Antibody Fv variants against a bacterial DUF1858 domain-containing protein

The target was a bacterial DUF1858 domain-containing protein: MTERINKDMIIADMLKIDAGIAAILMASGMHCIGCPSAQGESLSEAAMVHGLDADELVATVNDYLAKK

The starting Fv, numbered sequentially along each chain, was: VH: EVQLVQSGAEVKKPGESLKISCKGSGYDFSYYLIGWVRQMPGKGLEWMGMIFPLLSRTYYSEKFKVQVTISADKSISTAYLQWSSLKASDTAMYYCARLDVLMAFAMDYWGQGTLVTVSS VL: DIVMTQTPLSLSVTPGQPASISCRSSQSIPEDDFLSSVHWYLQKPGQSPQLLIYEFSKRASGVPDRFSGSGSGTDFTLKISRVEAEDVGVYYCMQTSQETYTFGQGTKVEIK

All structures and binding effects described here were computed, not measured.

Round 1 made the substitution heavy L55Y in CDR-H2, which scored below the starting sequence. The leucine had rested against target A27 and S28. A bulky ring may fit poorly against these small helix residues, but the tyrosine could not be placed reliably.

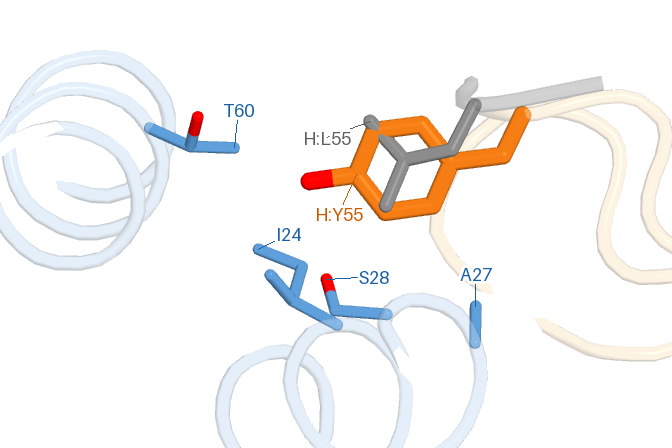
Heavy L55Y near target A27 and S28, with the old side chain gray, the new one orange and target residues blue. In every panel, a dashed line is a polar contact in that particular model; the description keeps to bonds found in a majority of the models.

Round 2 tried light D33T in CDR-L1, and predicted binding was far weaker. The aspartate had lain against target loop residues G34 and C35. Its charge or unbranched shape may matter there, although the variant's structure was too uncertain to tell.

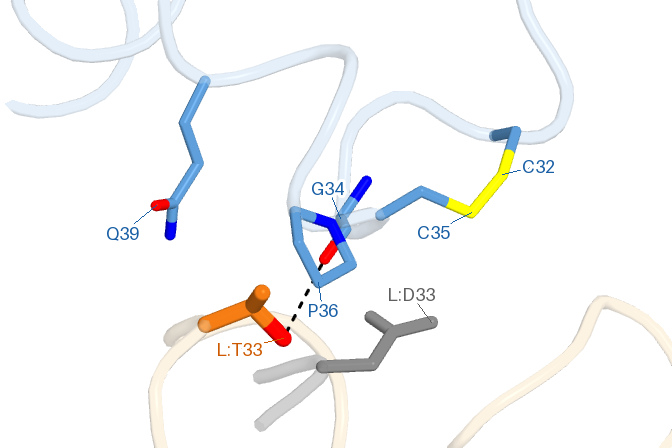
Light D33T beside target G34, C35 and P36.

In round 3, heavy F52Y in CDR-H2 was predicted to bind better and entered the parent sequence. Both rings covered target A23, I24 and A27. Elsewhere, heavy L55 gained contact with target I24, and light F34 with target Q39, so the added hydroxyl may have adjusted how the Fv sat while preserving the aromatic packing.

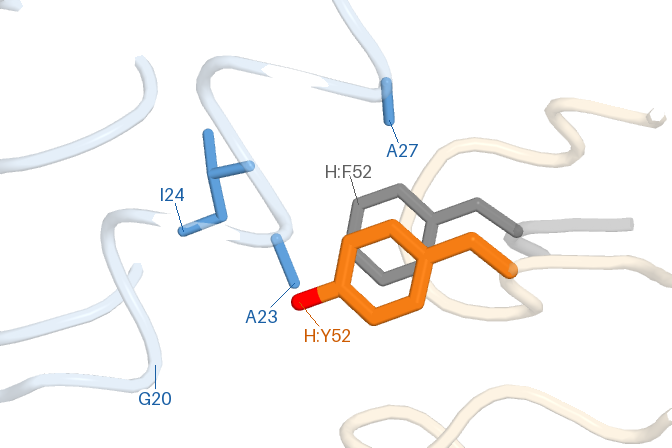
Heavy F52Y with target A23, I24 and A27.

Round 4 combined light D32N and D33S and scored far below the parent sequence. The aspartates had met the target loop from G34 to P36, and neither replacement had a dependable modelled position. Losing both negative charges may have unsettled CDR-L1, but their effects were not separated.

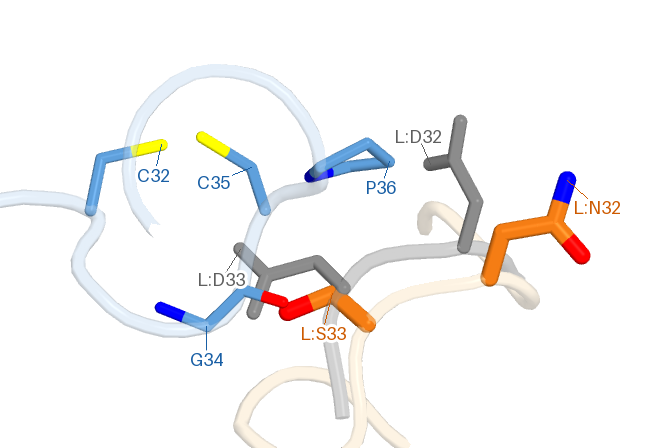
Light D32N and D33S, overlaid on the parent's pose, near target G34, C35 and P36.

Light F34I, in round 5, was predicted to be harmful. This CDR-L1 position kept its backbone hydrogen bond to target G34 and its contacts with G34 and Q39, but no longer reached target L15. The shorter side chain plausibly gave up hydrophobic packing that was useful in this parent sequence.

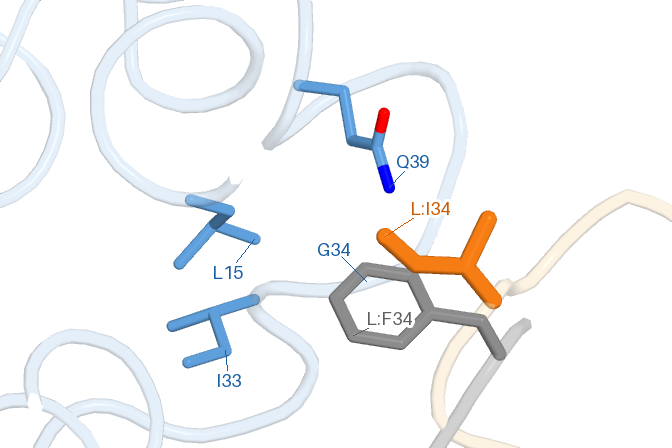
Light F34I among target L15, G34 and Q39.

Round 6 paired heavy Y52Q with light F34Q, and the variant was expected to be a far weaker binder. The heavy-chain ring had covered target A23, I24 and A27, and the light-chain ring target L15, G34 and Q39. Flexible, polar glutamines probably replaced that packing poorly, though no reliable arrangement emerged.

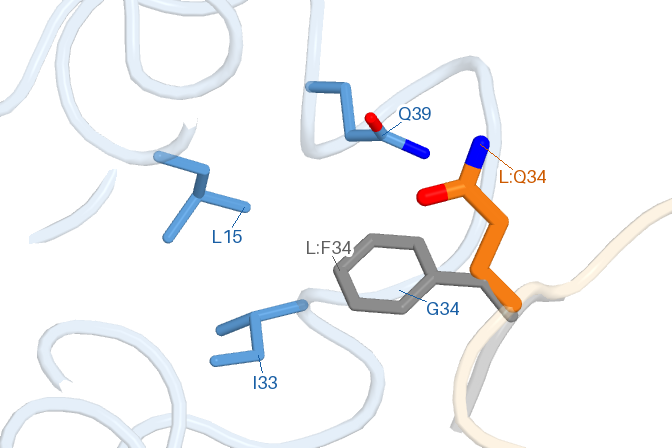
Light F34Q, overlaid on the parent's pose, near target L15, G34 and Q39.

Round 7 introduced heavy L54I in CDR-H2, which scored far below the parent sequence. The leucine had touched target I24, whereas the isoleucine's placement was uncertain. Branching closer to the backbone may have strained the loop, but the contacts did not explain so large an effect.

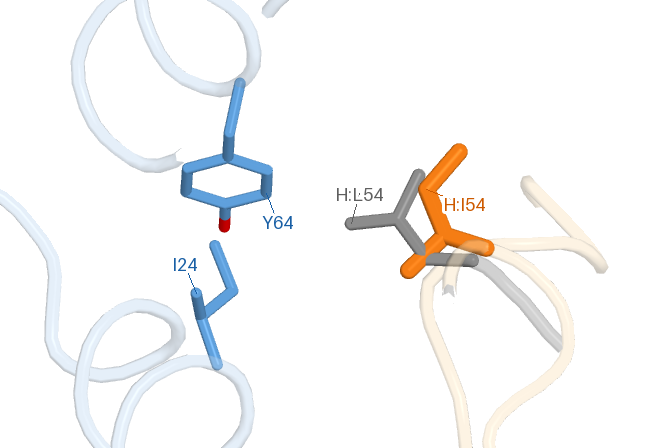
Heavy L54I, overlaid on the parent's pose, with target I24 and Y64.

With heavy R57Y in round 8, predicted binding was far weaker. This CDR-H2 arginine had leaned on target A27 and hydrogen-bonded to its backbone. The tyrosine could not be positioned with confidence; the site may prefer a flexible, positively charged side chain to a rigid ring.

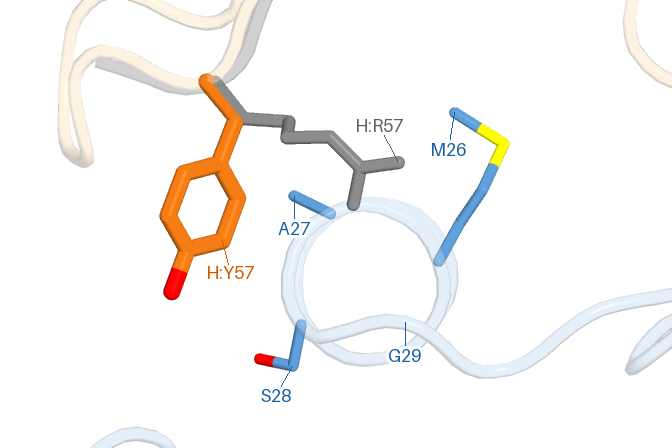
Heavy R57Y, overlaid on the parent's pose, near target A27 and S28.

Round 9 tried heavy L33F in CDR-H1, which was predicted to bind far better and was carried forward. The leucine had only grazed target M26, while the phenylalanine sat against target A23, probably filling space over that small residue. Heavy Y31 gained packing and a hydrogen bond with target K67, and heavy L55 gained contact with target S28. Meanwhile, heavy L54 and L55 lost their packing against target I24, and heavy Y59 its hydrogen bond to the target A27 backbone, suggesting a broader shift in fit.

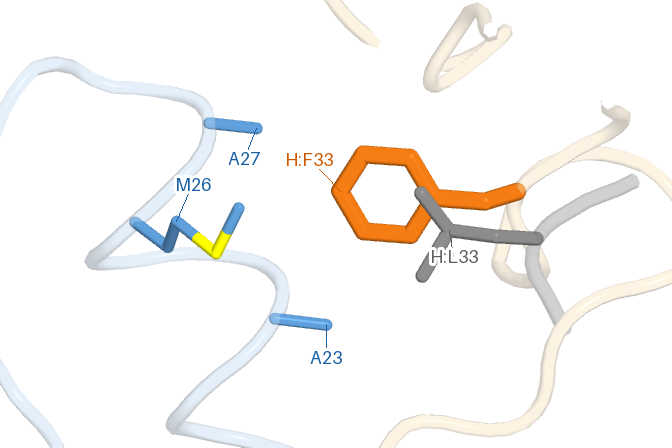
Heavy L33F with target A23, M26 and A27.

Round 10 combined heavy R57K with heavy L102T in CDR-H3; the pair scored above the parent sequence, and both were kept. The lysine stayed against target A27 without arginine's hydrogen bond, and the smaller, more polar threonine retained contact with target A19. Heavy V101 gained packing with target A22, and light L35 with target I33. Less bulk in CDR-H3 may have let neighbors settle closer, although this round alone could not assign the credit.

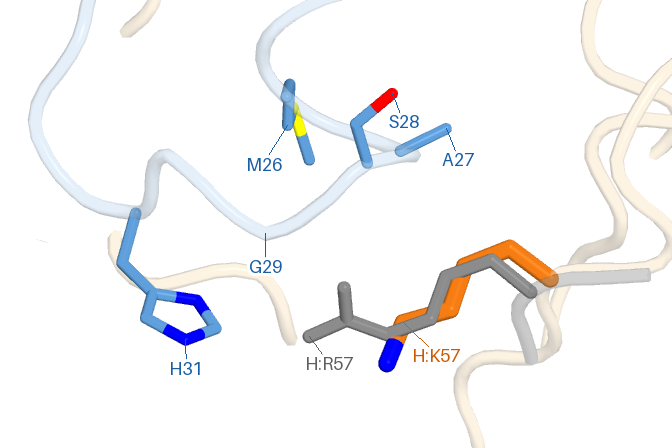
Heavy R57K beside target M26, A27 and S28.

In round 11, heavy Y52E with light D33G was predicted to bind far worse. The original residues had contacted target A23, I24 and A27, and target G34, respectively, and neither replacement was reliably placed. A charge against a nonpolar patch and a loosened CDR-L1 were both plausible causes.

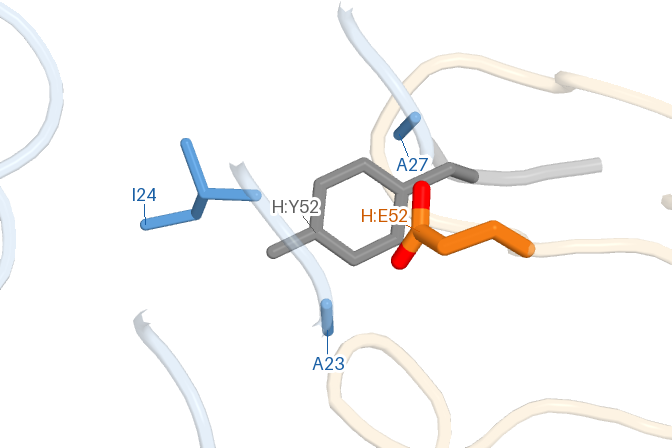
Heavy Y52E with target A23, I24 and A27.

Round 12 brought together heavy V101W and light F34L, which scored far below the parent sequence. In CDR-H3, the tryptophan kept target G20 and A23 but traded A22 for A19. The leucine held the backbone hydrogen bond and the contact with target Q39, but lost packing against target L15, A22 and G34. Crowding at the helix, loss of the light-chain ring, or both could have been responsible.

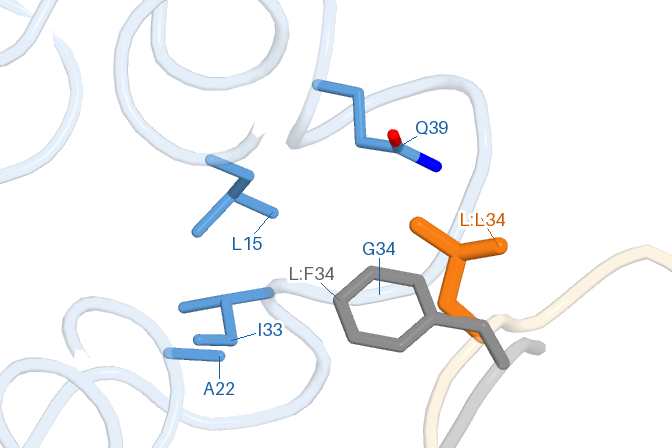
Light F34L among target L15, A22, G34 and Q39.

Heavy V101I and light F34T, in round 13, were together predicted to be harmful. The isoleucine retained target A22 and A23 but lost G20, and the threonine kept only the backbone hydrogen bond to target G34. That bond was apparently not enough when side-chain packing thinned at both positions.

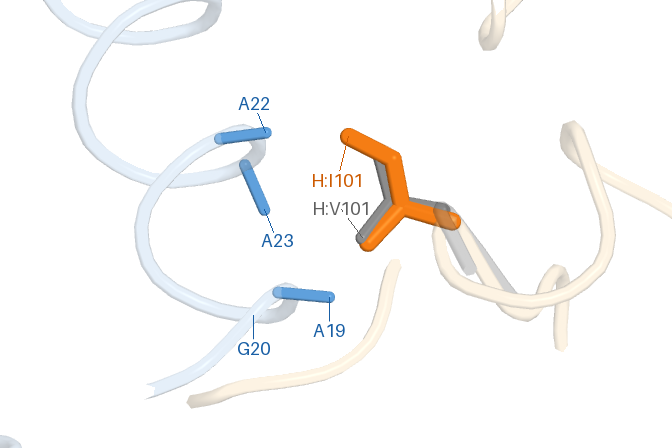
Heavy V101I beside target G20, A22 and A23.

Round 14 paired heavy T102S with light F34I, a combination predicted to be harmless but not adopted. The serine only brushed target A19, and the isoleucine held target G34 while losing L15, A22 and Q39. Light L35 gained contact with target A22, which may have compensated. Given round 5, the cost of light F34I seemed to depend on the surrounding sequence.

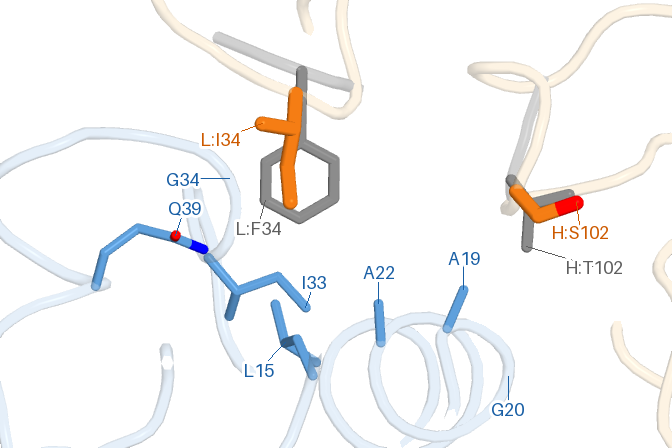
Heavy T102S and light F34I with target L15, A19, A22 and G34.

Round 15 made the reversion heavy K57R and scored about level with the parent sequence, which kept its lysine. Arginine restored the hydrogen bond to the target A27 backbone without evident benefit. This pointed to heavy L102T as the likelier source of the gain in round 10.

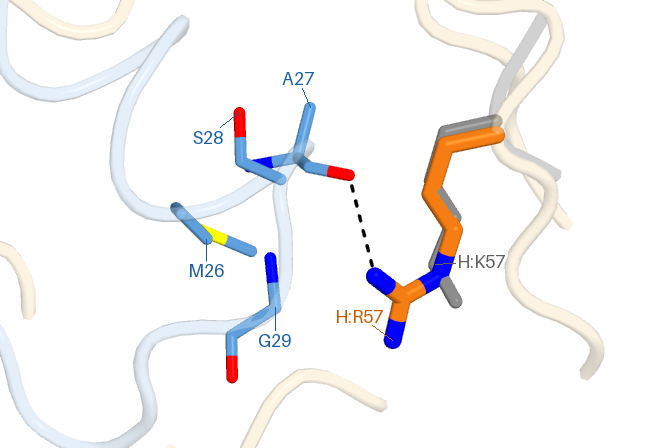
Heavy K57R near target A27 and S28.

In round 16, heavy Y59D with light D32G gave weaker predicted binding. The CDR-H2 tyrosine had packed against target M26 and hydrogen-bonded to its backbone, whereas the aspartate made no lasting contact. The glycine exchanged packing against target P36 for glancing contacts along that loop, and light E99 in CDR-L3 lost target M26. Either substitution could have contributed.

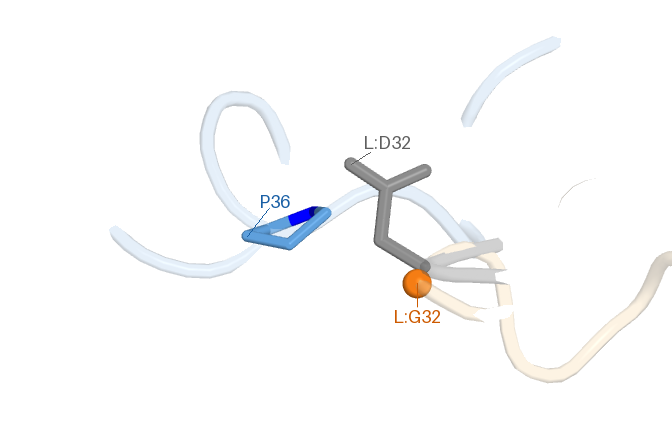
Light D32G beside target P36.

Round 17 combined heavy L54T and light F34T, and the variant was expected to be a weaker binder. Heavy position 54 lost its faint contacts with target I24 and T60, and light T34 again kept only the backbone hydrogen bond. Light L35 picked up target A22, apparently too little to offset the losses.

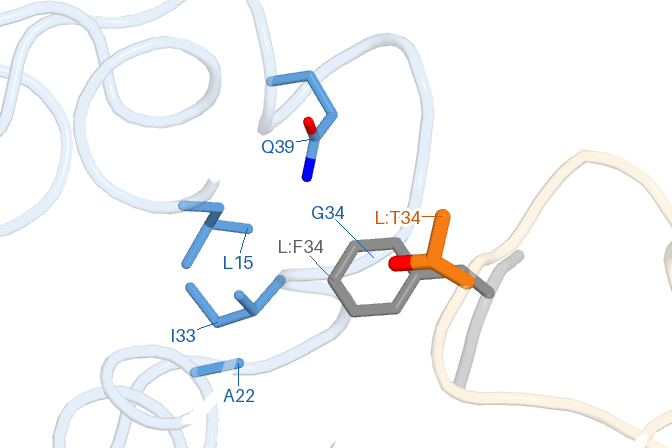
Light F34T among target L15, A22, G34 and Q39.

The best design was the parent sequence established in round 10, carrying heavy L33F, F52Y, R57K and L102T with an unchanged light chain. It was predicted to bind far better than the start, with a confidently modelled interface.

Its sequence was: VH: EVQLVQSGAEVKKPGESLKISCKGSGYDFSYYFIGWVRQMPGKGLEWMGMIYPLLSKTYYSEKFKVQVTISADKSISTAYLQWSSLKASDTAMYYCARLDVTMAFAMDYWGQGTLVTVSS VL: DIVMTQTPLSLSVTPGQPASISCRSSQSIPEDDFLSSVHWYLQKPGQSPQLLIYEFSKRASGVPDRFSGSGSGTDFTLKISRVEAEDVGVYYCMQTSQETYTFGQGTKVEIK

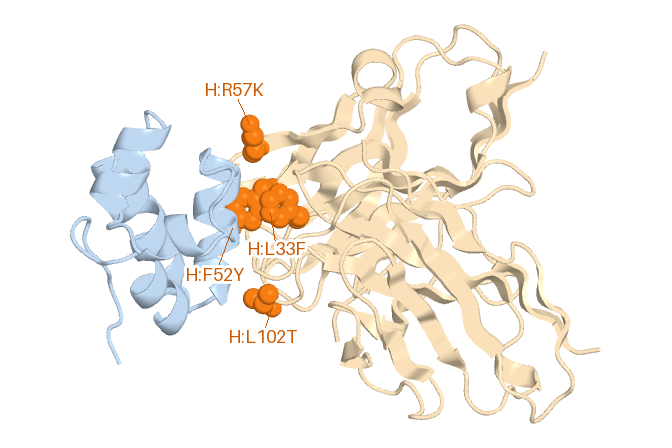
The final complex, with the target pale blue, the binder pale orange and side chains that differ from the start as orange spheres.

Overall, the predictions favored aromatic rings over the target's nonpolar helix face at A23, I24 and A27, specifically phenylalanine at heavy 33 and tyrosine at heavy 52. Near target A19 to A23, they favored compact residues, with valine at heavy 101 and threonine at heavy 102. Heavy 57 accepted lysine or arginine, and heavy 54 and 55 did best as leucines. Heavy Y31 against target Y64 and K67, and heavy Y59 and F105 against target M26, also carried the modelled interface, though none was varied alone.

At the target loop from I33 to P36, the predictions favored keeping light D32 and especially D33, alongside a large hydrophobic residue at light 34, most dependably phenylalanine. They argued against tyrosine at heavy 55 or 57, isoleucine at heavy 54 and threonine at light 33. On the less direct evidence of paired substitutions, they also disfavored glutamine or glutamate at heavy 52, aspartate at heavy 59, tryptophan at heavy 101 and polar residues at light 34.